Tuning a nanobody against an ArsR-type helix-turn-helix domain

The most distinctive residue on the stretch of target discussed here was an arginine, a long, positively charged side chain set in a helix among aliphatic and acidic neighbours. The target was an HTH arsR-type domain-containing protein, and the binder was a nanobody (VHH). All the structures and changes in binding below came from computation, and none was measured.

Target sequence: MPDPSPEQPLYEIKANLFKALAHPARIRVLEILSTNGEPTAVSELLTATELEPTLLSQHLGVLKRHHVVTGNRTGNAVFYELAHPKISDLLVIARTFLIDTLGAQREQFDAISSLPPVTPR

Starting nanobody: QVQLVESGGGLVQPGGSLRLSCAASGFTSPILATNWYRQVPGQGLEWVTSILSSGTTLYADSVKGRFTVSRDNPKSTVSLQMNSLKPEDTGVYYCMAFDNANLGVPHWGQGTQVTVSS

In silico complex, binder last:
């Protein structure tokens, strides 16, 4: 949401936040930033995501425009970090939700076999 | 190799207390969440509580006020203090944790039995 109006309903603002998150590459970037816990150079993001530089730049732009990440130049490098630690919490809660719901429907969900068996042993 | 080992289960009378521990080892990146689940015989897994790397704790309604989850980062352990135990708390308690390594695959312990009966 580049320019939210002060009268825009919160549910619209929340929807735009989720649209900014709704891309596998952007989720992957946020997971890397969350794991590192400190500003991360664009060169490291390129290596970790294996994205083309132009494409990574576009995704970082979306995240920055929606205030999900902040970018800063230090010397000849650009560094990114989560704009707020609650972004990490949001992703972690989403993963916990998916583990709960996908695990409960494991027998109907043959394409995801990385989850452990529901029955112990 | 990533391992989670639960301990502290046992037999206890209604109204009693137990403290479960989950010891984590082998993670190559920070643990993002540690979760407790329980399996009642003949039913699926039920989420009980979570503690996130931020320190945020979440509880199922059925255990709020009775259970407390906490983390000891230097020891890489998460504890679940269970007070005012009821027969419906009986089950096998599993610890589950994940990080961002290994495609985000969750890791599970082998479980520890909690039995609440008179």

Numbering ran sequentially along each chain, with no antibody scheme applied. Substitutions were always in the nanobody, and each mutant was compared with the parent, meaning the best design up to that point. The starting nanobody could not be placed on the target with confidence, so it had no dependable contacts.

The first mutant was N100D, which swapped a CDR3 asparagine with no assignable partner for its acidic counterpart. N100D was predicted to make binding weaker. The mutant had no reliable placement either, so no contact could explain the loss.

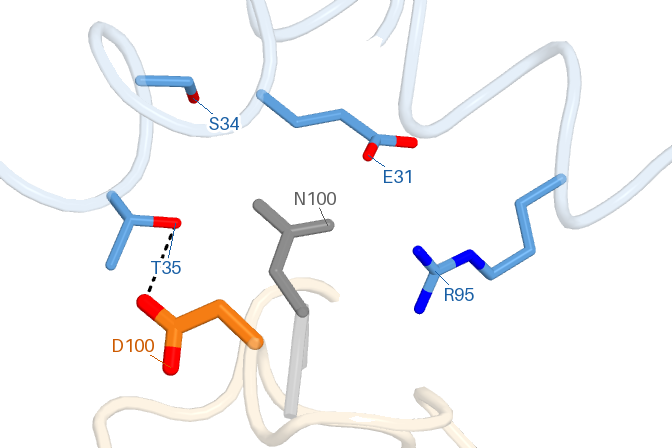
N100D near target E31, S34, T35 and R95, with the old side chain gray, the new one orange and target residues blue, as in all the close-ups. The close-ups each come from a single predicted structure, whose polar contacts are dashed; the text goes by what most predictions agree on, which may be fewer bonds.

L32Y/S50N/G104N put larger side chains into CDR1, CDR2 and CDR3, at positions whose partners were unknown. Predicted binding dropped. The binding mode remained uncertain, and the blame could not be divided among the substitutions.

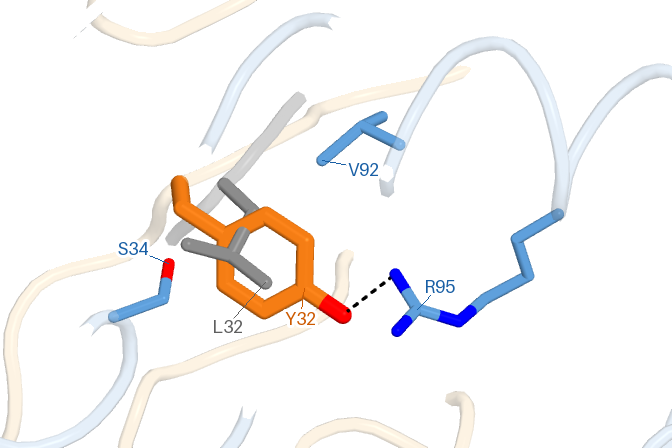
L32Y shown with target S34, V92 and R95.

F98L exchanged a CDR3 aromatic ring, also without established contacts, for a smaller branched side chain. This weakened the computed affinity for the target. Leucine offers less flat surface to pack with, but without a credible complex that was only a guess at the cause.

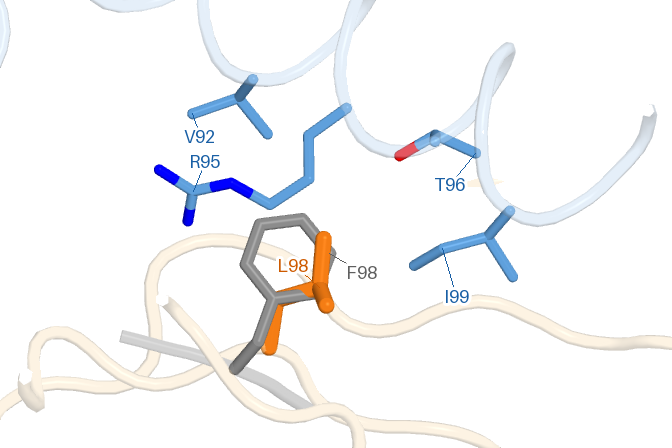
F98L shown with target V92, R95, T96 and I99.

L52F made the opposite exchange at a CDR2 leucine that likewise had no known partner. The mutant was expected to fall short of the parent in binding. Again no trustworthy arrangement emerged to show why, and the starting sequence remained the parent.

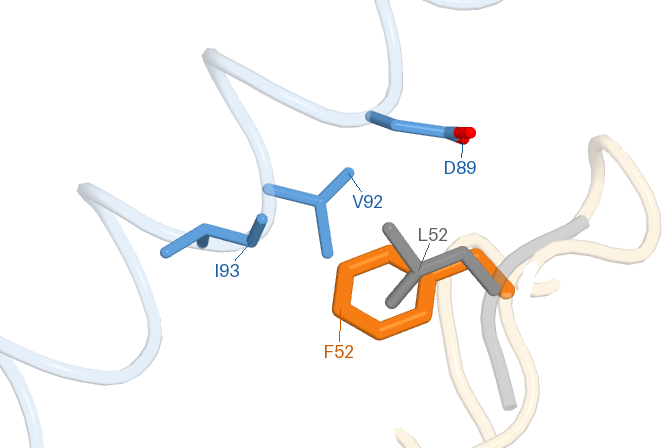
L52F shown with target D89, V92 and I93.

S29R/N102G/L103E replaced a serine in CDR1 and adjacent asparagine and leucine residues in CDR3, none with defined contacts. Together they were predicted to make binding stronger, and this mutant became the parent. The nanobody now settled into a definite position. Its R29 lay against target T35, the backbone of its G102 hydrogen-bonded to target R95, and its E103 only grazed that arginine. Glycine may have let the loop bring its backbone up to R95, though this mutant alone could not separate the contributions.

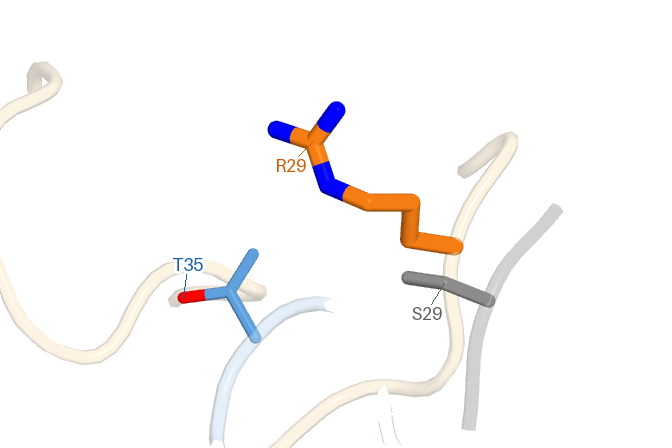
S29R shown with target T35.

N100D was then tried on the new parent, where N100 rested on target T35 and hydrogen-bonded through its backbone to target R95. Modelled binding dropped sharply. The complex could no longer be placed reliably. Aspartate has nearly the shape of asparagine but gains a charge and loses the amide hydrogen-bond donor, which probably suited the spot beside T35 poorly, even with an arginine nearby.

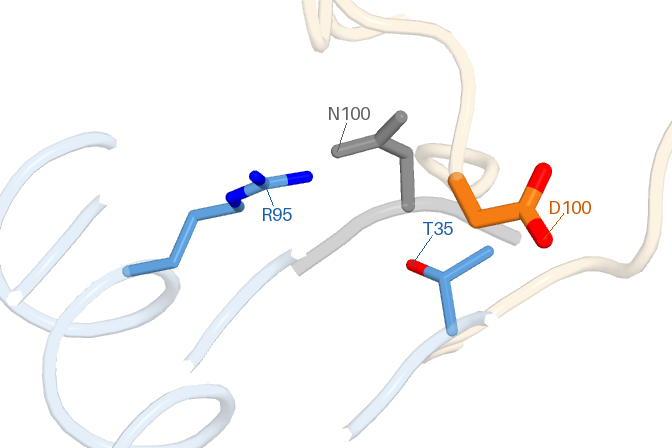
N100D shown with target T35 and R95.

L52K put a lysine in place of the CDR2 leucine that packed against target D89, V92 and I93. It greatly weakened the predicted affinity. No dependable binding mode survived. Although lysine could in principle pair with D89, the valine and isoleucine formed a greasy patch where burying a charge was probably costly. Phenylalanine had also lost ground on the starting sequence, so hydrophobicity alone might not be enough here.

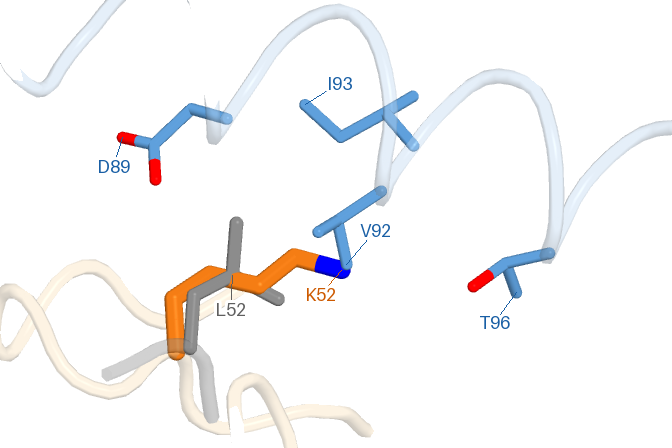
L52K, laid onto the parent's pose, shown with target D89, V92, I93 and T96.

G102N restored the original asparagine at the glycine whose backbone bonded to target R95. The mutant was expected to bind less well than the parent. Its placement became uncertain again. Because R29 and E103 were still present, this reversion isolated G102 as a contributor to the earlier gain, perhaps because the loop needed a flexible, compact residue there.

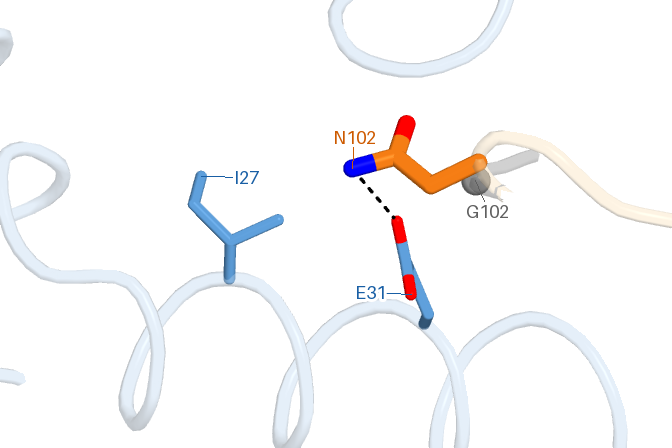
G102N shown with target I27 and E31.

N100Y introduced a large aromatic ring where the asparagine met target T35 with close packing and target R95 with a backbone hydrogen bond. It was predicted to make binding much weaker. The model lost its well-defined complex. With both the similarly sized acid and the bulky ring disfavoured, the position seemed to call for the particular size and neutral polarity of asparagine.

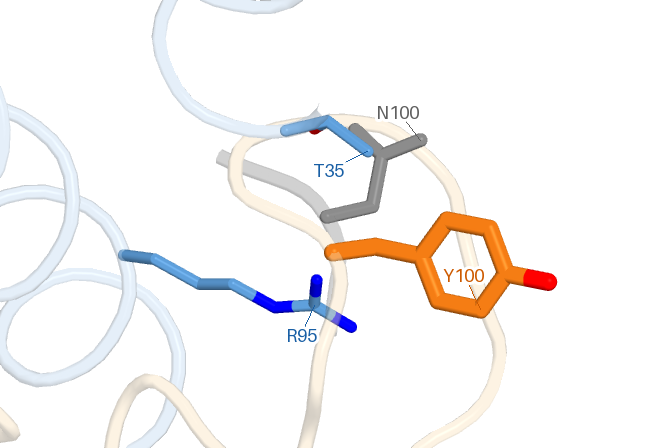
N100Y shown with target T35 and R95.

P106V changed a proline late in CDR3 that only brushed target R95, I99 and Q108. Computed binding rose, and the substitution was carried forward. The valine stayed in light contact with R95 and I99, while elsewhere nanobody L52 stopped packing against target V92. These contacts did not explain the gain. Releasing the backbone from the proline ring may have let the loop sit more comfortably.

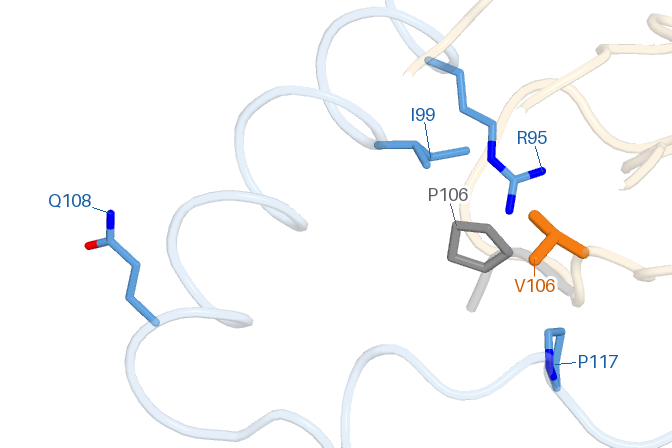
P106V shown with target R95, I99, Q108 and P117.

G102A added just a methyl group to the glycine that bonded to target R95 through its backbone. This weakened the modelled affinity. The alanine kept that hydrogen bond and even picked up packing against target E31, so an extra contact was no guarantee of a better design. Since asparagine had also lost to glycine, the likeliest reading was that the loop preferred a conformation most easily reached without a side chain.

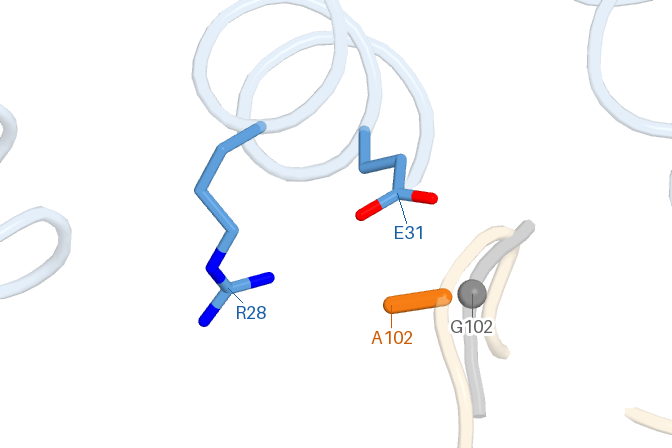
G102A shown with target R28 and E31.

L58I moved the branch point of a CDR2 leucine that leaned on target I93. The mutant was expected to roughly equal the parent in binding, and the leucine was kept. Isoleucine packed against the same residue, which suggested that this contact could accept either aliphatic shape.

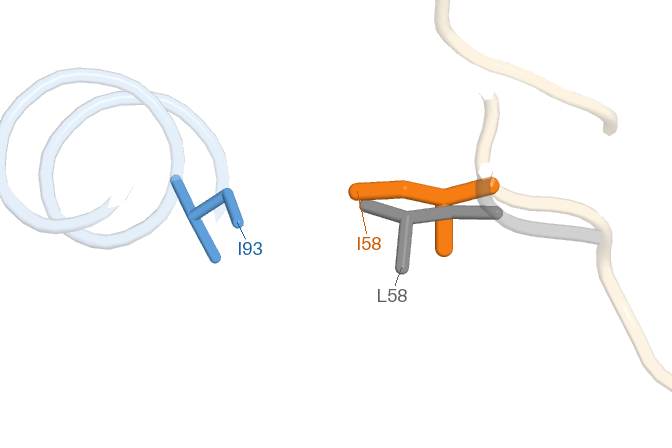
L58I shown with target I93.

L32Y, this time alone, enlarged the CDR1 leucine that sat against target V92. It was predicted to make binding far weaker. The nanobody no longer had a convincing position on the target. Leucine against valine was a compact hydrophobic pairing, and a longer, rigid ring ending in a hydroxyl probably did not fit the same space.

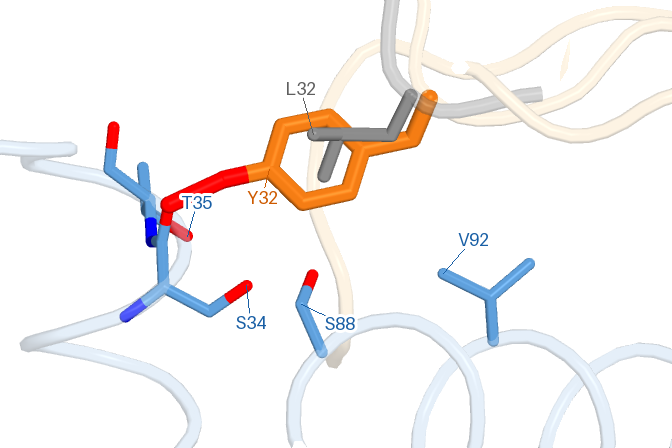
L32Y shown with target S34, T35, S88 and V92.

G104N, also now alone, gave a side chain to the other CDR3 glycine whose backbone hydrogen-bonded to target R95. Predicted binding fell steeply. The nanobody shifted, N104 made only glancing contact with the arginine, and the backbone bonds from both positions 104 and 102 disappeared. The glycines apparently worked as a unit, shaping the loop so that its main chain could reach R95.

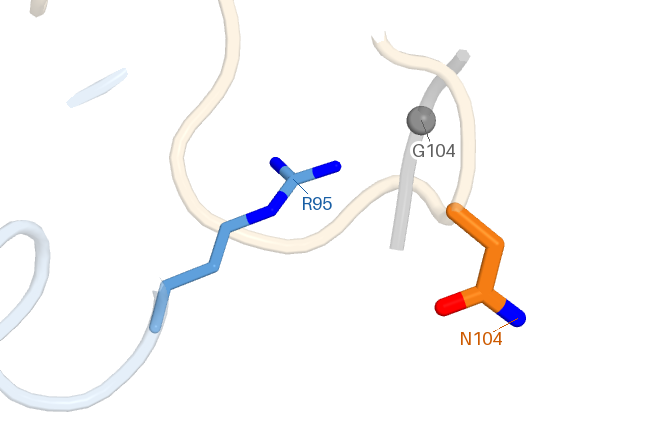
G104N shown with target R95.

R29S/F98Y/N100T altered several contact residues at once. R29 had been packing on target T35 and hydrogen-bonding to its backbone, and F98 lay against target V92 and R95. N100 both packed on and hydrogen-bonded to T35, besides making its backbone bond to R95. The combination greatly weakened the computed affinity. No reliable complex remained. Shortening positions 29 and 100 could have loosened the hold on T35, and the tyrosine hydroxyl could have disturbed the packing at 98, but no single cause could be assigned.

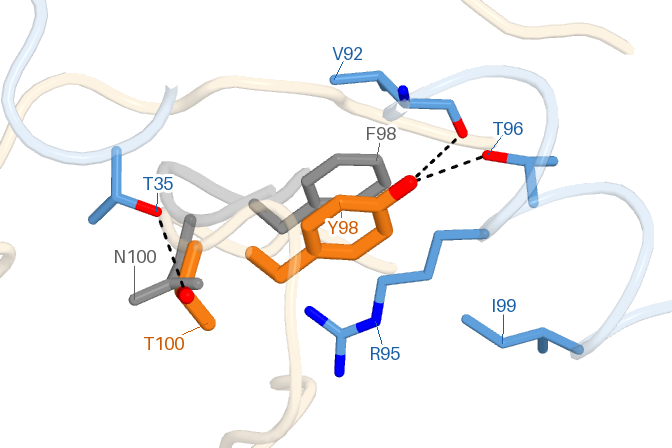
F98Y and N100T shown with target T35, V92, R95, T96 and I99.

R29N/T56E/F98Y changed the arginine on target T35, a CDR2 threonine that hydrogen-bonded to target D89, and the phenylalanine on target V92 and R95. The mutant was expected to fall far short of the parent in binding. Its placement was also unresolved. Glutamate would have replaced a hydrogen-bond donor with a like charge beside D89, a plausible source of repulsion. However, this mutant and the previous one both removed R29 and introduced Y98, so either of those changes might also have been responsible.

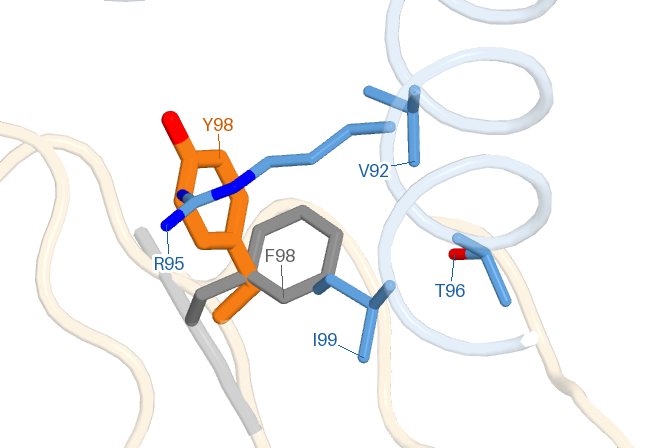
F98Y, laid onto the parent's pose, shown with target V92, R95, T96 and I99.

F98M replaced the ring that packed against target V92 and R95 with a flexible, unbranched side chain. It was predicted to make binding much weaker. Methionine still touched R95, but it traded V92 for target T96. Together with the earlier loss from leucine, this suggested that a flat ring spanned the valine and the arginine better than a nonaromatic side chain could.

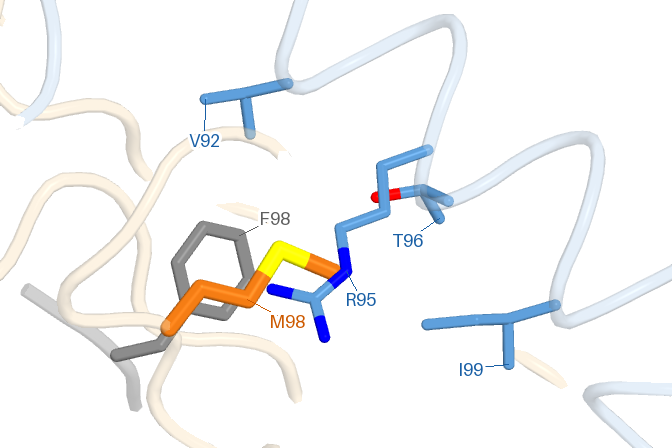
F98M shown with target V92, R95, T96 and I99.

V105P placed a proline directly after G104, at a CDR3 valine that had only marginal contact with target R95. Modelled binding rose, and the substitution was kept. Proline touched the arginine just as lightly, so the contacts did not account for the improvement. Its ring may have steadied the loop in a useful conformation.

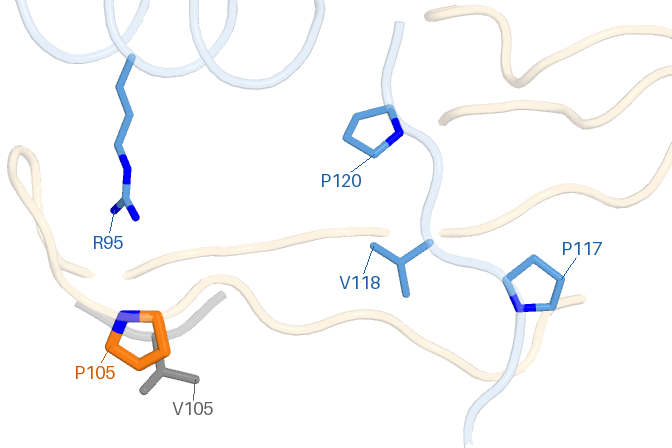
V105P shown with target R95, P117, V118 and P120.

That mutant was the best design overall, carrying S29R/N102G/L103E/V105P/P106V. It was predicted to bind far better than the starting nanobody, although confidence in its modelled interface was only moderate.

Final nanobody: QVQLVESGGGLVQPGGSLRLSCAASGFTRPILATNWYRQVPGQGLEWVTSILSSGTTLYADSVKGRFTVSRDNPKSTVSLQMNSLKPEDTGVYYCMAFDNAGEGPVHWGQGTQVTVSS

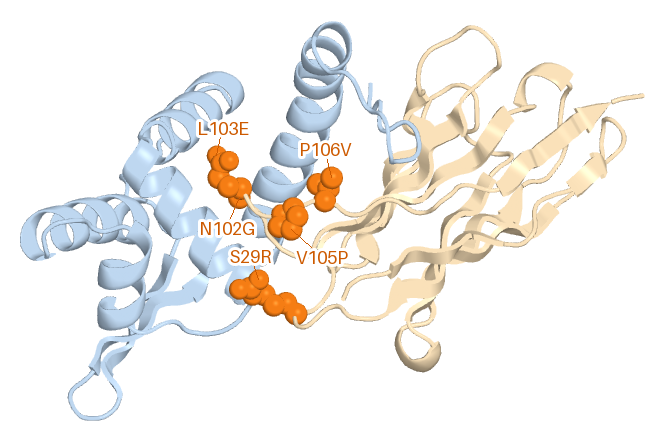
The whole final complex, with the target pale blue, the nanobody pale orange and the side chains that differ from the start as orange spheres.

Overall, the predictions favored a binder that presented CDR3 backbone to target R95, with hydrogen bonds from N100, G102 and G104. They favored glycine at 102 and 104, asparagine at 100, and phenylalanine at 98 to lie across target V92 and R95. Proline at 105 followed by valine at 106 also helped, probably through loop shape. Target T35 was held by nanobody R29, N100 and the backbone of A101, which also packed on target E31. The separate value of R29 and E103 was never established.

The target's hydrophobic patch favored medium-sized aliphatic side chains: nanobody L32 on V92, L52 on I93 and alongside D89, and leucine or isoleucine at 58 on I93. Target D89 took hydrogen bonds from the small polar S54 and T56 of the nanobody. Nanobody M96 packed on target I99, and framework Y37 packed on and hydrogen-bonded to target D100, though neither these nor S54 and A101 were varied. The predictions argued against tyrosine at 32, lysine or phenylalanine at 52, leucine or methionine at 98, an acid or a bulky ring at 100, and added side chains at the glycines facing target R95.